Scientist: Our target is a BrnT family toxin from bacteria, and the binder is a nanobody. The site centres on the toxin's strands and takes in nearby loops and part of a helix.

The target sequence is: MEIEFDPAKDATNFAKHGVSLQAANVFDWDTAFEREDDRFDYGEIRIVALGLIGDHVHVLVFTEGSHDDAIRAISLRPAEKHEVRFYYGQV

The starting nanobody is: ELQLVESGGGLVQAGGSLTVSCAASGFLRFMAATGWSRQAPGKERELVAMIRRTGRTKYADTVEGRFTISRDNAKNTLYLQMNSLKPEDTAMYYCVASNRGIRFVRVGNVDYWGQGTQVTVSG

How do they meet?

Colleague: Numbering sequentially along each chain, the nanobody's CDR3 loop forms backbone hydrogen bonds with target Asp30, Ala32 and Glu34, while CDR1 and CDR2 meet both acidic and hydrophobic side chains. Every structure and outcome here is computed, with no measured affinity behind it. Each candidate is compared with its parent, the best design so far, and only improvements carry forward.

Scientist: In CDR2, binder Arg56 forms a salt bridge with target Asp30. What does R56S do?

Colleague: It is predicted to be beneficial, so it joins the parent. Ser56 makes no lasting target contact, and the contacts don't explain the gain. Binder Arg52 also pairs with Asp30, so the lost bridge may be redundant.

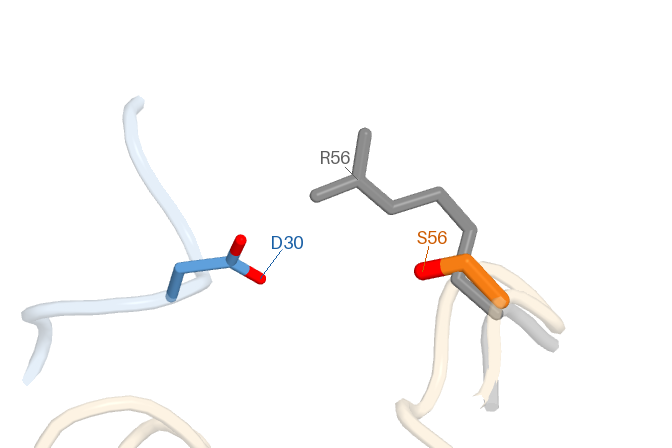
R56S is shown near target Asp30, with the old side chain gray, the new one orange and the target residue blue. Each close-up shows one of several predicted models, with close polar atoms joined by dashes; some don't hold up in repeat predictions, and the text doesn't count them.

Scientist: Arg100 in CDR3 rests against target Phe33 and hydrogen-bonds to Gln90. How does R100T fare?

Colleague: Predicted affinity is lower. Thr100 still touches Phe33 but loses the hydrogen bond, probably because it is too short to reach Gln90.

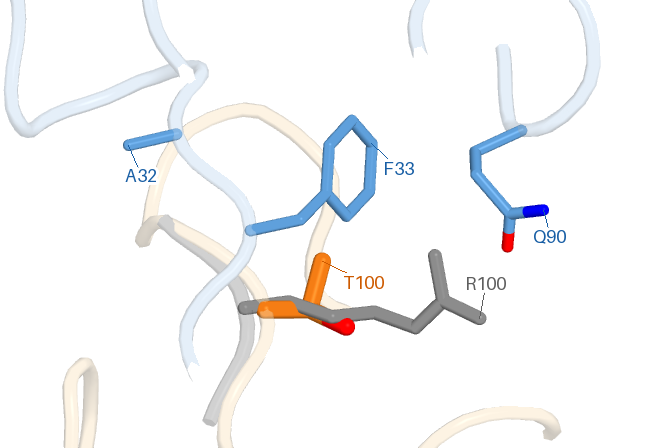
R100T is shown with target Ala32, Phe33 and Gln90.

Scientist: And F104L? That CDR3 phenylalanine lies against target Thr31, Phe33 and Val91.

Colleague: This candidate is a much poorer predicted binder, and the model cannot place it reliably. Leucine is also hydrophobic, so the ring's size and flat shape may be what suits this patch.

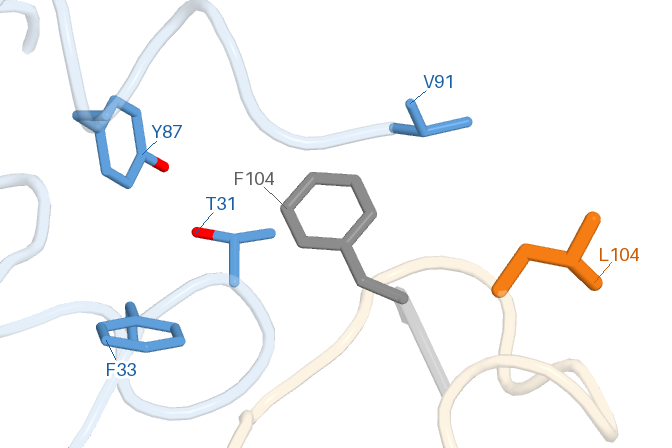
F104L is shown with target Thr31, Phe33, Tyr87 and Val91.

Scientist: Binder Arg103 touches target Asp30 and Thr31, and its backbone hydrogen-bonds to that of Asp30. What about R103Y?

Colleague: The predicted effect is strongly negative, with no dependable pose. Tyrosine could make the same backbone bond, which suggests that arginine's charge or flexibility matters beside the acidic Asp30.

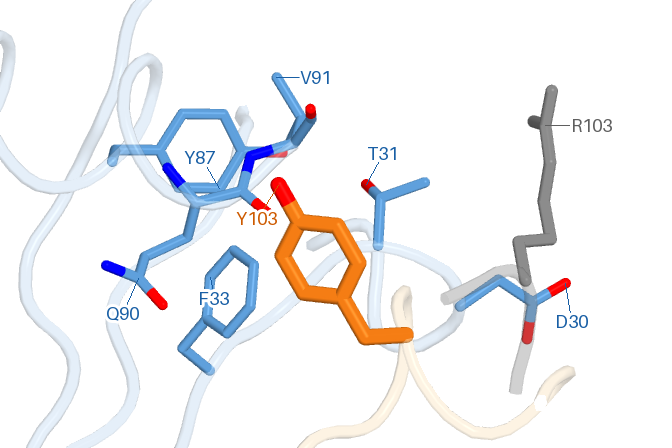
R103Y is laid onto the parent's pose, with target residues including Asp30, Thr31 and Phe33.

Scientist: Suppose R100F puts a ring where the binder's arginine meets target Phe33 and Gln90.

Colleague: Predicted affinity is far lower, and the binding geometry is uncertain. Phenylalanine's side chain cannot hydrogen-bond to Gln90, and its rigid ring may fit poorly where a flexible chain lies.

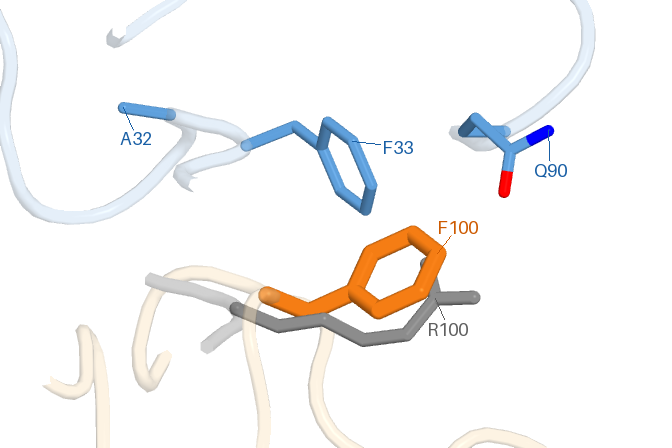
R100F is shown with target Ala32, Phe33 and Gln90.

Scientist: R100H offers those same target residues, Phe33 and Gln90, a smaller, polar ring. What happens?

Colleague: It is predicted to be deleterious, though less severely than phenylalanine. No trustworthy pose emerges. Histidine can form hydrogen bonds, but presumably lacks the reach needed here.

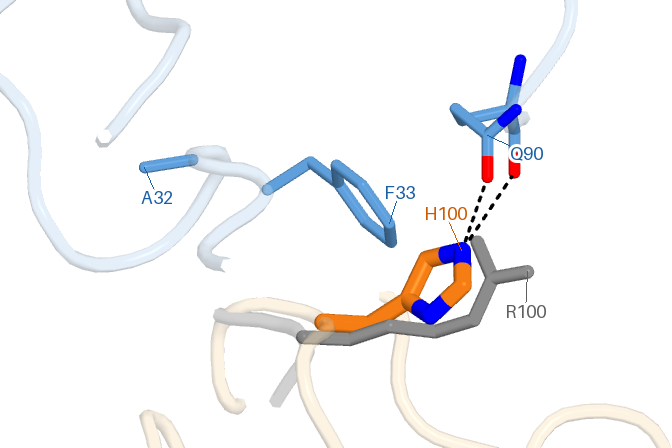
R100H is shown with target Ala32, Phe33 and Gln90.

Scientist: How about R103F, at the binder arginine lying against target Asp30 and Thr31?

Colleague: By the model, it is less likely to bind, and its contacts are unresolved. Both aromatic replacements remove a positive charge, a plausible shared cost. Why tyrosine fares worse is unclear.

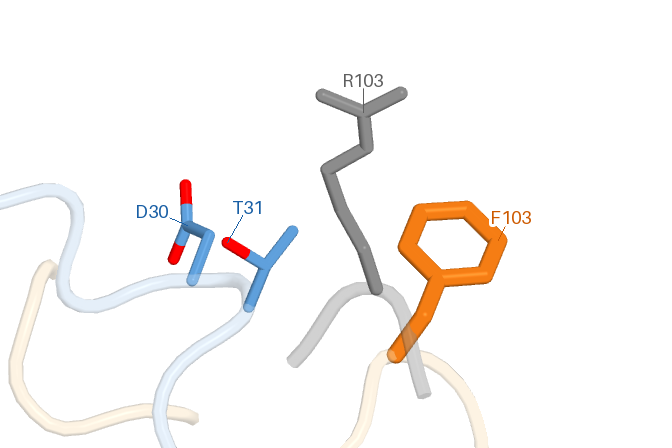
R103F is shown with target Asp30 and Thr31.

Scientist: F104Q swaps the binder's ring on target Thr31, Phe33 and Val91 for a polar amide. What is predicted?

Colleague: A negative effect, without a settled pose. Glutamine probably covers this largely nonpolar patch less well. Yet it costs less than leucine, so hydrophobicity alone doesn't explain the order.

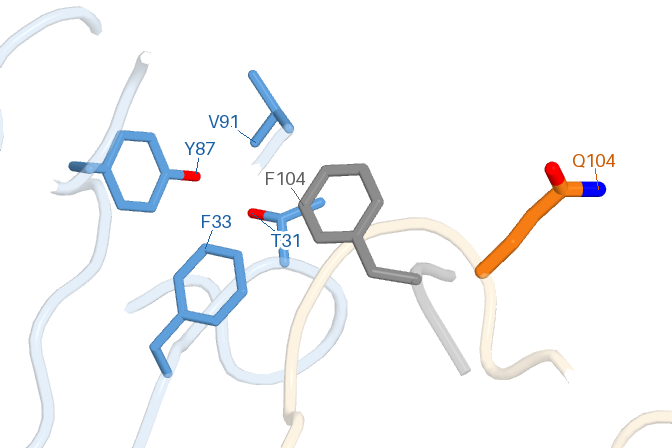
F104Q is laid onto the parent's pose, with target Thr31, Phe33, Tyr87 and Val91.

Scientist: Arg53 in CDR2 contacts target Met1 and Phe62 and forms a salt bridge with Glu34. What does R53V give?

Colleague: A far poorer predicted binder, which the model cannot position with confidence. Arginine offers a long stem for packing and a charged tip for Glu34. Short, neutral valine likely falls short in both roles.

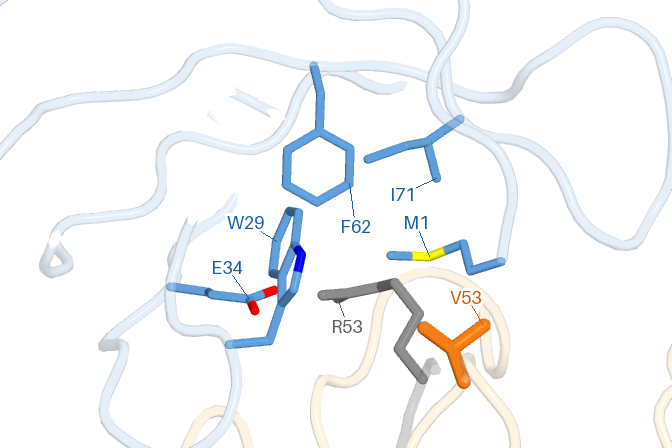
R53V is laid onto the parent's pose, with target residues including Met1, Glu34 and Phe62.

Scientist: Consider T54S+N99R. Thr54 in CDR2 touches target Met1 and Trp29, while Asn99 in CDR3 lies against target Glu34, their backbones hydrogen-bonded.

Colleague: Predicted affinity is higher, and both mutations join R56S in the parent. Ser54 only grazes target Met1 and Asp69, and Arg99 keeps the backbone bond and packing with Glu34. Added positive charge may suit this acidic strand, although no new salt bridge appears. Neither mutation can be credited separately.

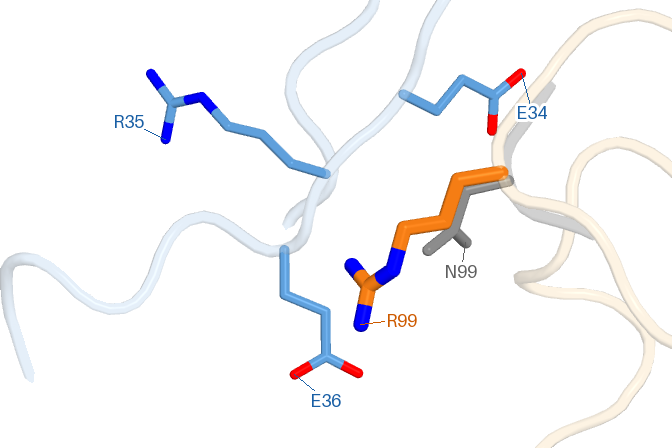
N99R is shown with target Glu34, Arg35 and Glu36.

Scientist: In this parent, binder Phe104 sits against target Thr31 and Phe33. How does F104N compare?

Colleague: It is predicted to be strongly deleterious. Asn104 holds no consistent contact with the target, so the likely cost is the packing that the larger ring supplies.

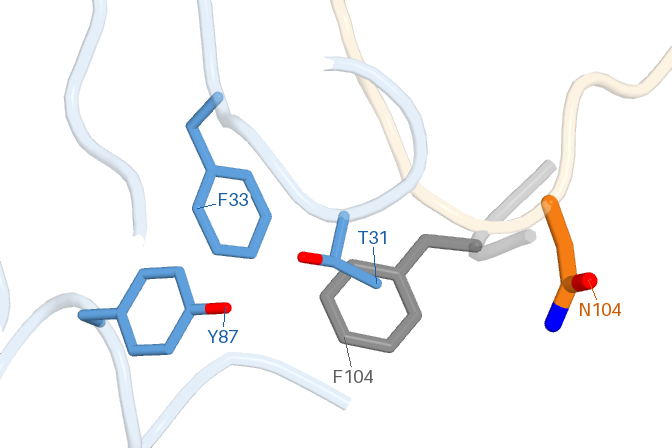
F104N is shown with target Thr31, Phe33 and Tyr87.

Scientist: Ile102 in CDR3 touches target Asp30 and shares a backbone hydrogen bond with it. What about I102P?

Colleague: That candidate is much less likely to bind, by the model, and its placement is uncertain. Proline has no backbone amide hydrogen and restricts the chain's shape, so it may disrupt the loop's pairing with the target.

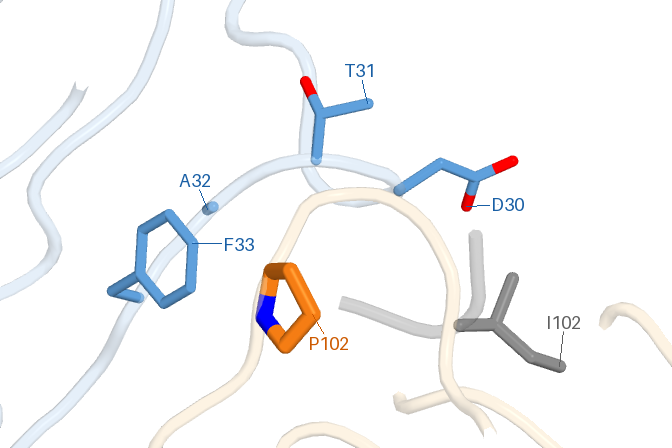
I102P is laid onto the parent's pose, with target Asp30, Thr31, Ala32 and Phe33.

Scientist: R53H+R99K changes two binder arginines around target Glu34. Arg53 bridges to it and touches target Met1 and Phe62, while Arg99 rests against it and bonds to its backbone. The result?

Colleague: The predicted effect is strongly negative, with no reliable contacts to inspect. Lysine keeps its charge, whereas histidine is mostly neutral. Given R53V, losing Arg53 is the likelier cause, but this pair doesn't isolate it.

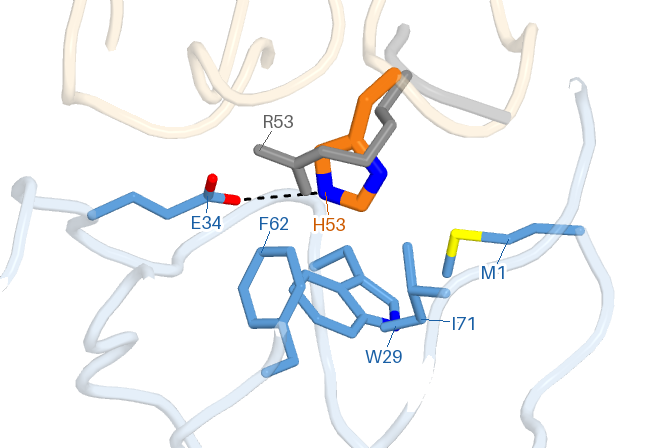
R53H is shown with target residues including Met1, Glu34 and Phe62.

Scientist: Ala32 in the binder's CDR1 also touches target Glu34. What does A32K do?

Colleague: Predicted affinity falls sharply, and the model finds no convincing arrangement. Although lysine complements glutamate in charge, there may be room here only for a small side chain.

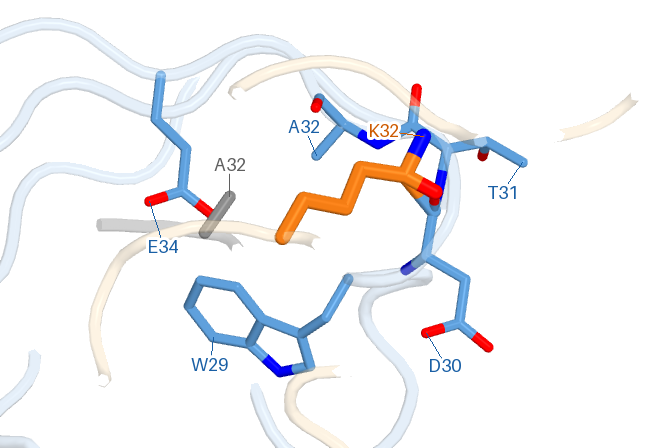
Binder mutation A32K is shown with target residues including Trp29, Asp30 and Glu34.

Scientist: And R29H+S54I? Arg29 in CDR1 forms a salt bridge with target Glu64, and binder Ser54 brushes target Met1 and Asp69.

Colleague: Together they make a much poorer predicted binder. His29 hydrogen-bonds to Glu64 in place of the salt bridge, and Ile54 settles against target Met1 and Trp29. The lost charge pairing may outweigh the added packing, or isoleucine may itself be unfavorable.

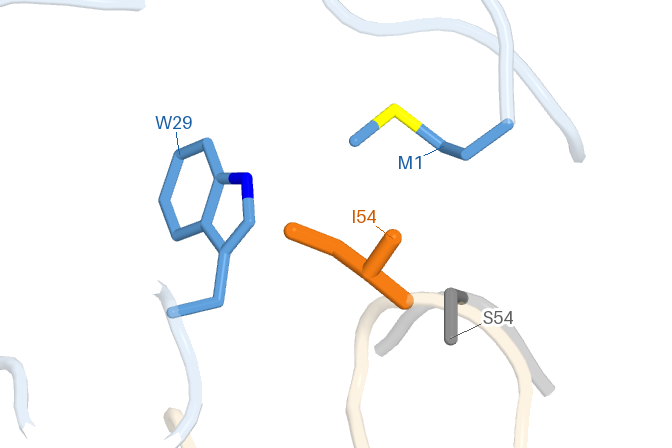
S54I is shown with target Met1 and Trp29.

Scientist: Binder Arg100 still meets target Phe33 and Gln90. R100Y offers both a ring and a hydroxyl, so how does it fare?

Colleague: It is predicted to be highly deleterious, leaving the pose in doubt. Tyrosine and phenylalanine both cost more here than threonine or histidine, suggesting that a bulky ring adds a penalty beyond the loss of arginine.

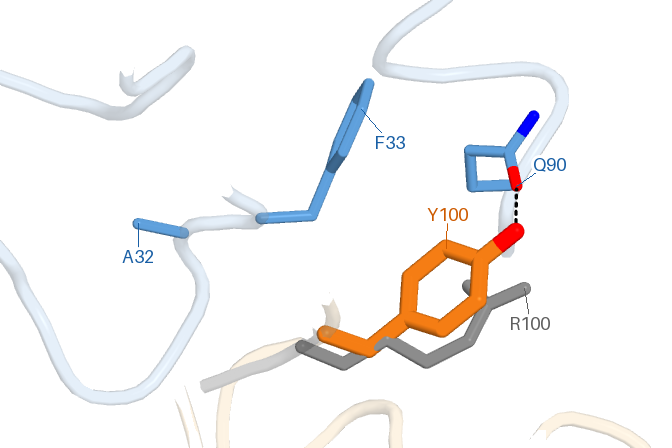
R100Y is shown with target Ala32, Phe33 and Gln90.

Scientist: Take F30Y+R53D. Phe30 in CDR1 contacts target Ile45, Ile47 and Glu64, while binder Arg53 touches target Met1 and Phe62 and pairs with Glu34.

Colleague: Binding is far less likely, by the model, and no clear pose results. Aspartate would put a negative charge near Glu34, plausibly turning attraction into repulsion. The effect of the added hydroxyl on Tyr30 cannot be separated out.

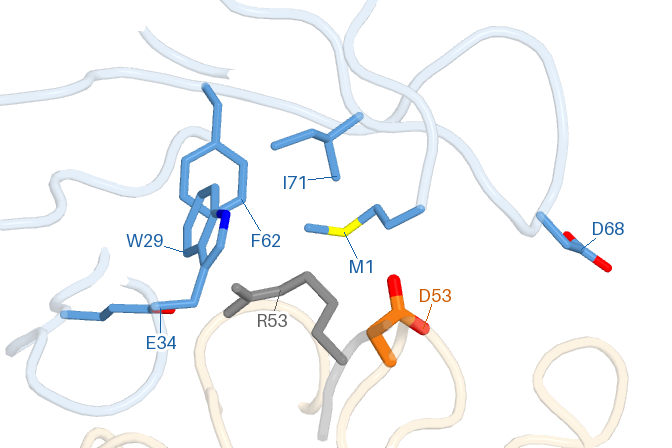
R53D is laid onto the parent's pose, with target residues including Met1, Glu34 and Phe62.

Scientist: Val110 in CDR3 has no persistent contact with the target. What does V110I do?

Colleague: The predicted effect is positive, and the mutation is kept. Ile110 makes no stable target contact either, and binder Phe27 loses its contact with target Ile45. The contacts don't explain the gain, though the larger side chain might help support the loop.

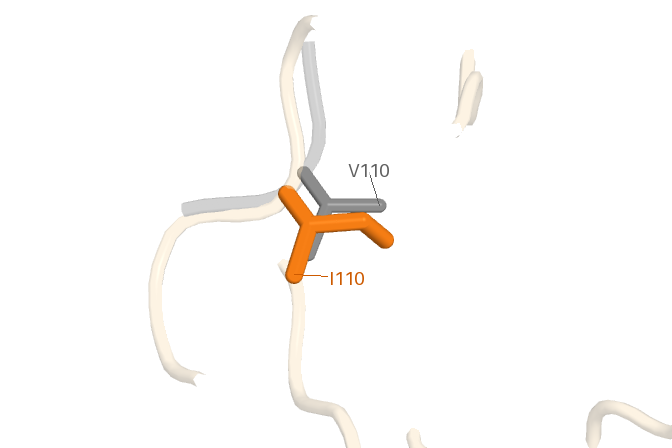
V110I is shown, with no target residue near enough to draw.

Scientist: Which design comes out best overall?

Colleague: The one carrying T54S+R56S+N99R+V110I. It is a far better predicted binder than the start, with a moderately confident modelled interface.

Its sequence is: ELQLVESGGGLVQAGGSLTVSCAASGFLRFMAATGWSRQAPGKERELVAMIRRSGSTKYADTVEGRFTISRDNAKNTLYLQMNSLKPEDTAMYYCVASRRGIRFVRVGNIDYWGQGTQVTVSG

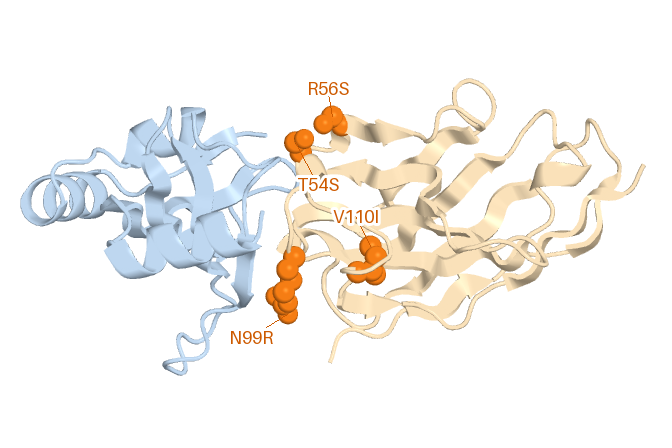
The whole final complex is shown with the target pale blue, the binder pale orange and the side chains that differ from the start as orange spheres.

Scientist: So what does this target want from a binder?

Colleague: The predictions favor a CDR3 whose backbone, at positions 99 and 101 to 103, pairs with target Glu34, Ala32 and Asp30. Around that, they favor long, positively charged side chains at particular binder positions: Arg53 for target Glu34, Met1 and Phe62, Arg100 for Phe33 and Gln90, and Arg103 beside Asp30 and Thr31. At binder position 104, phenylalanine's flat ring against target Thr31 and Val91 is preferred over leucine, glutamine and asparagine. At binder position 32, small alanine is preferred over lysine.

The best design also keeps salt bridges from binder Arg29 to target Glu64 and from binder Arg52 to target Asp30, along with binder Phe30 against target Ile45, though no single mutation tests these. Serine at binder position 56 and isoleucine at 110 are each favored without a lasting contact, while Ser54 and Arg99 are supported only as a pair.

In the binder, the predictions argue against rings at 100 or 103, proline at 102, and giving up Arg53 or Phe104. Positive charge appears to suit this acidic site only where the side chain has the room and reach to use it.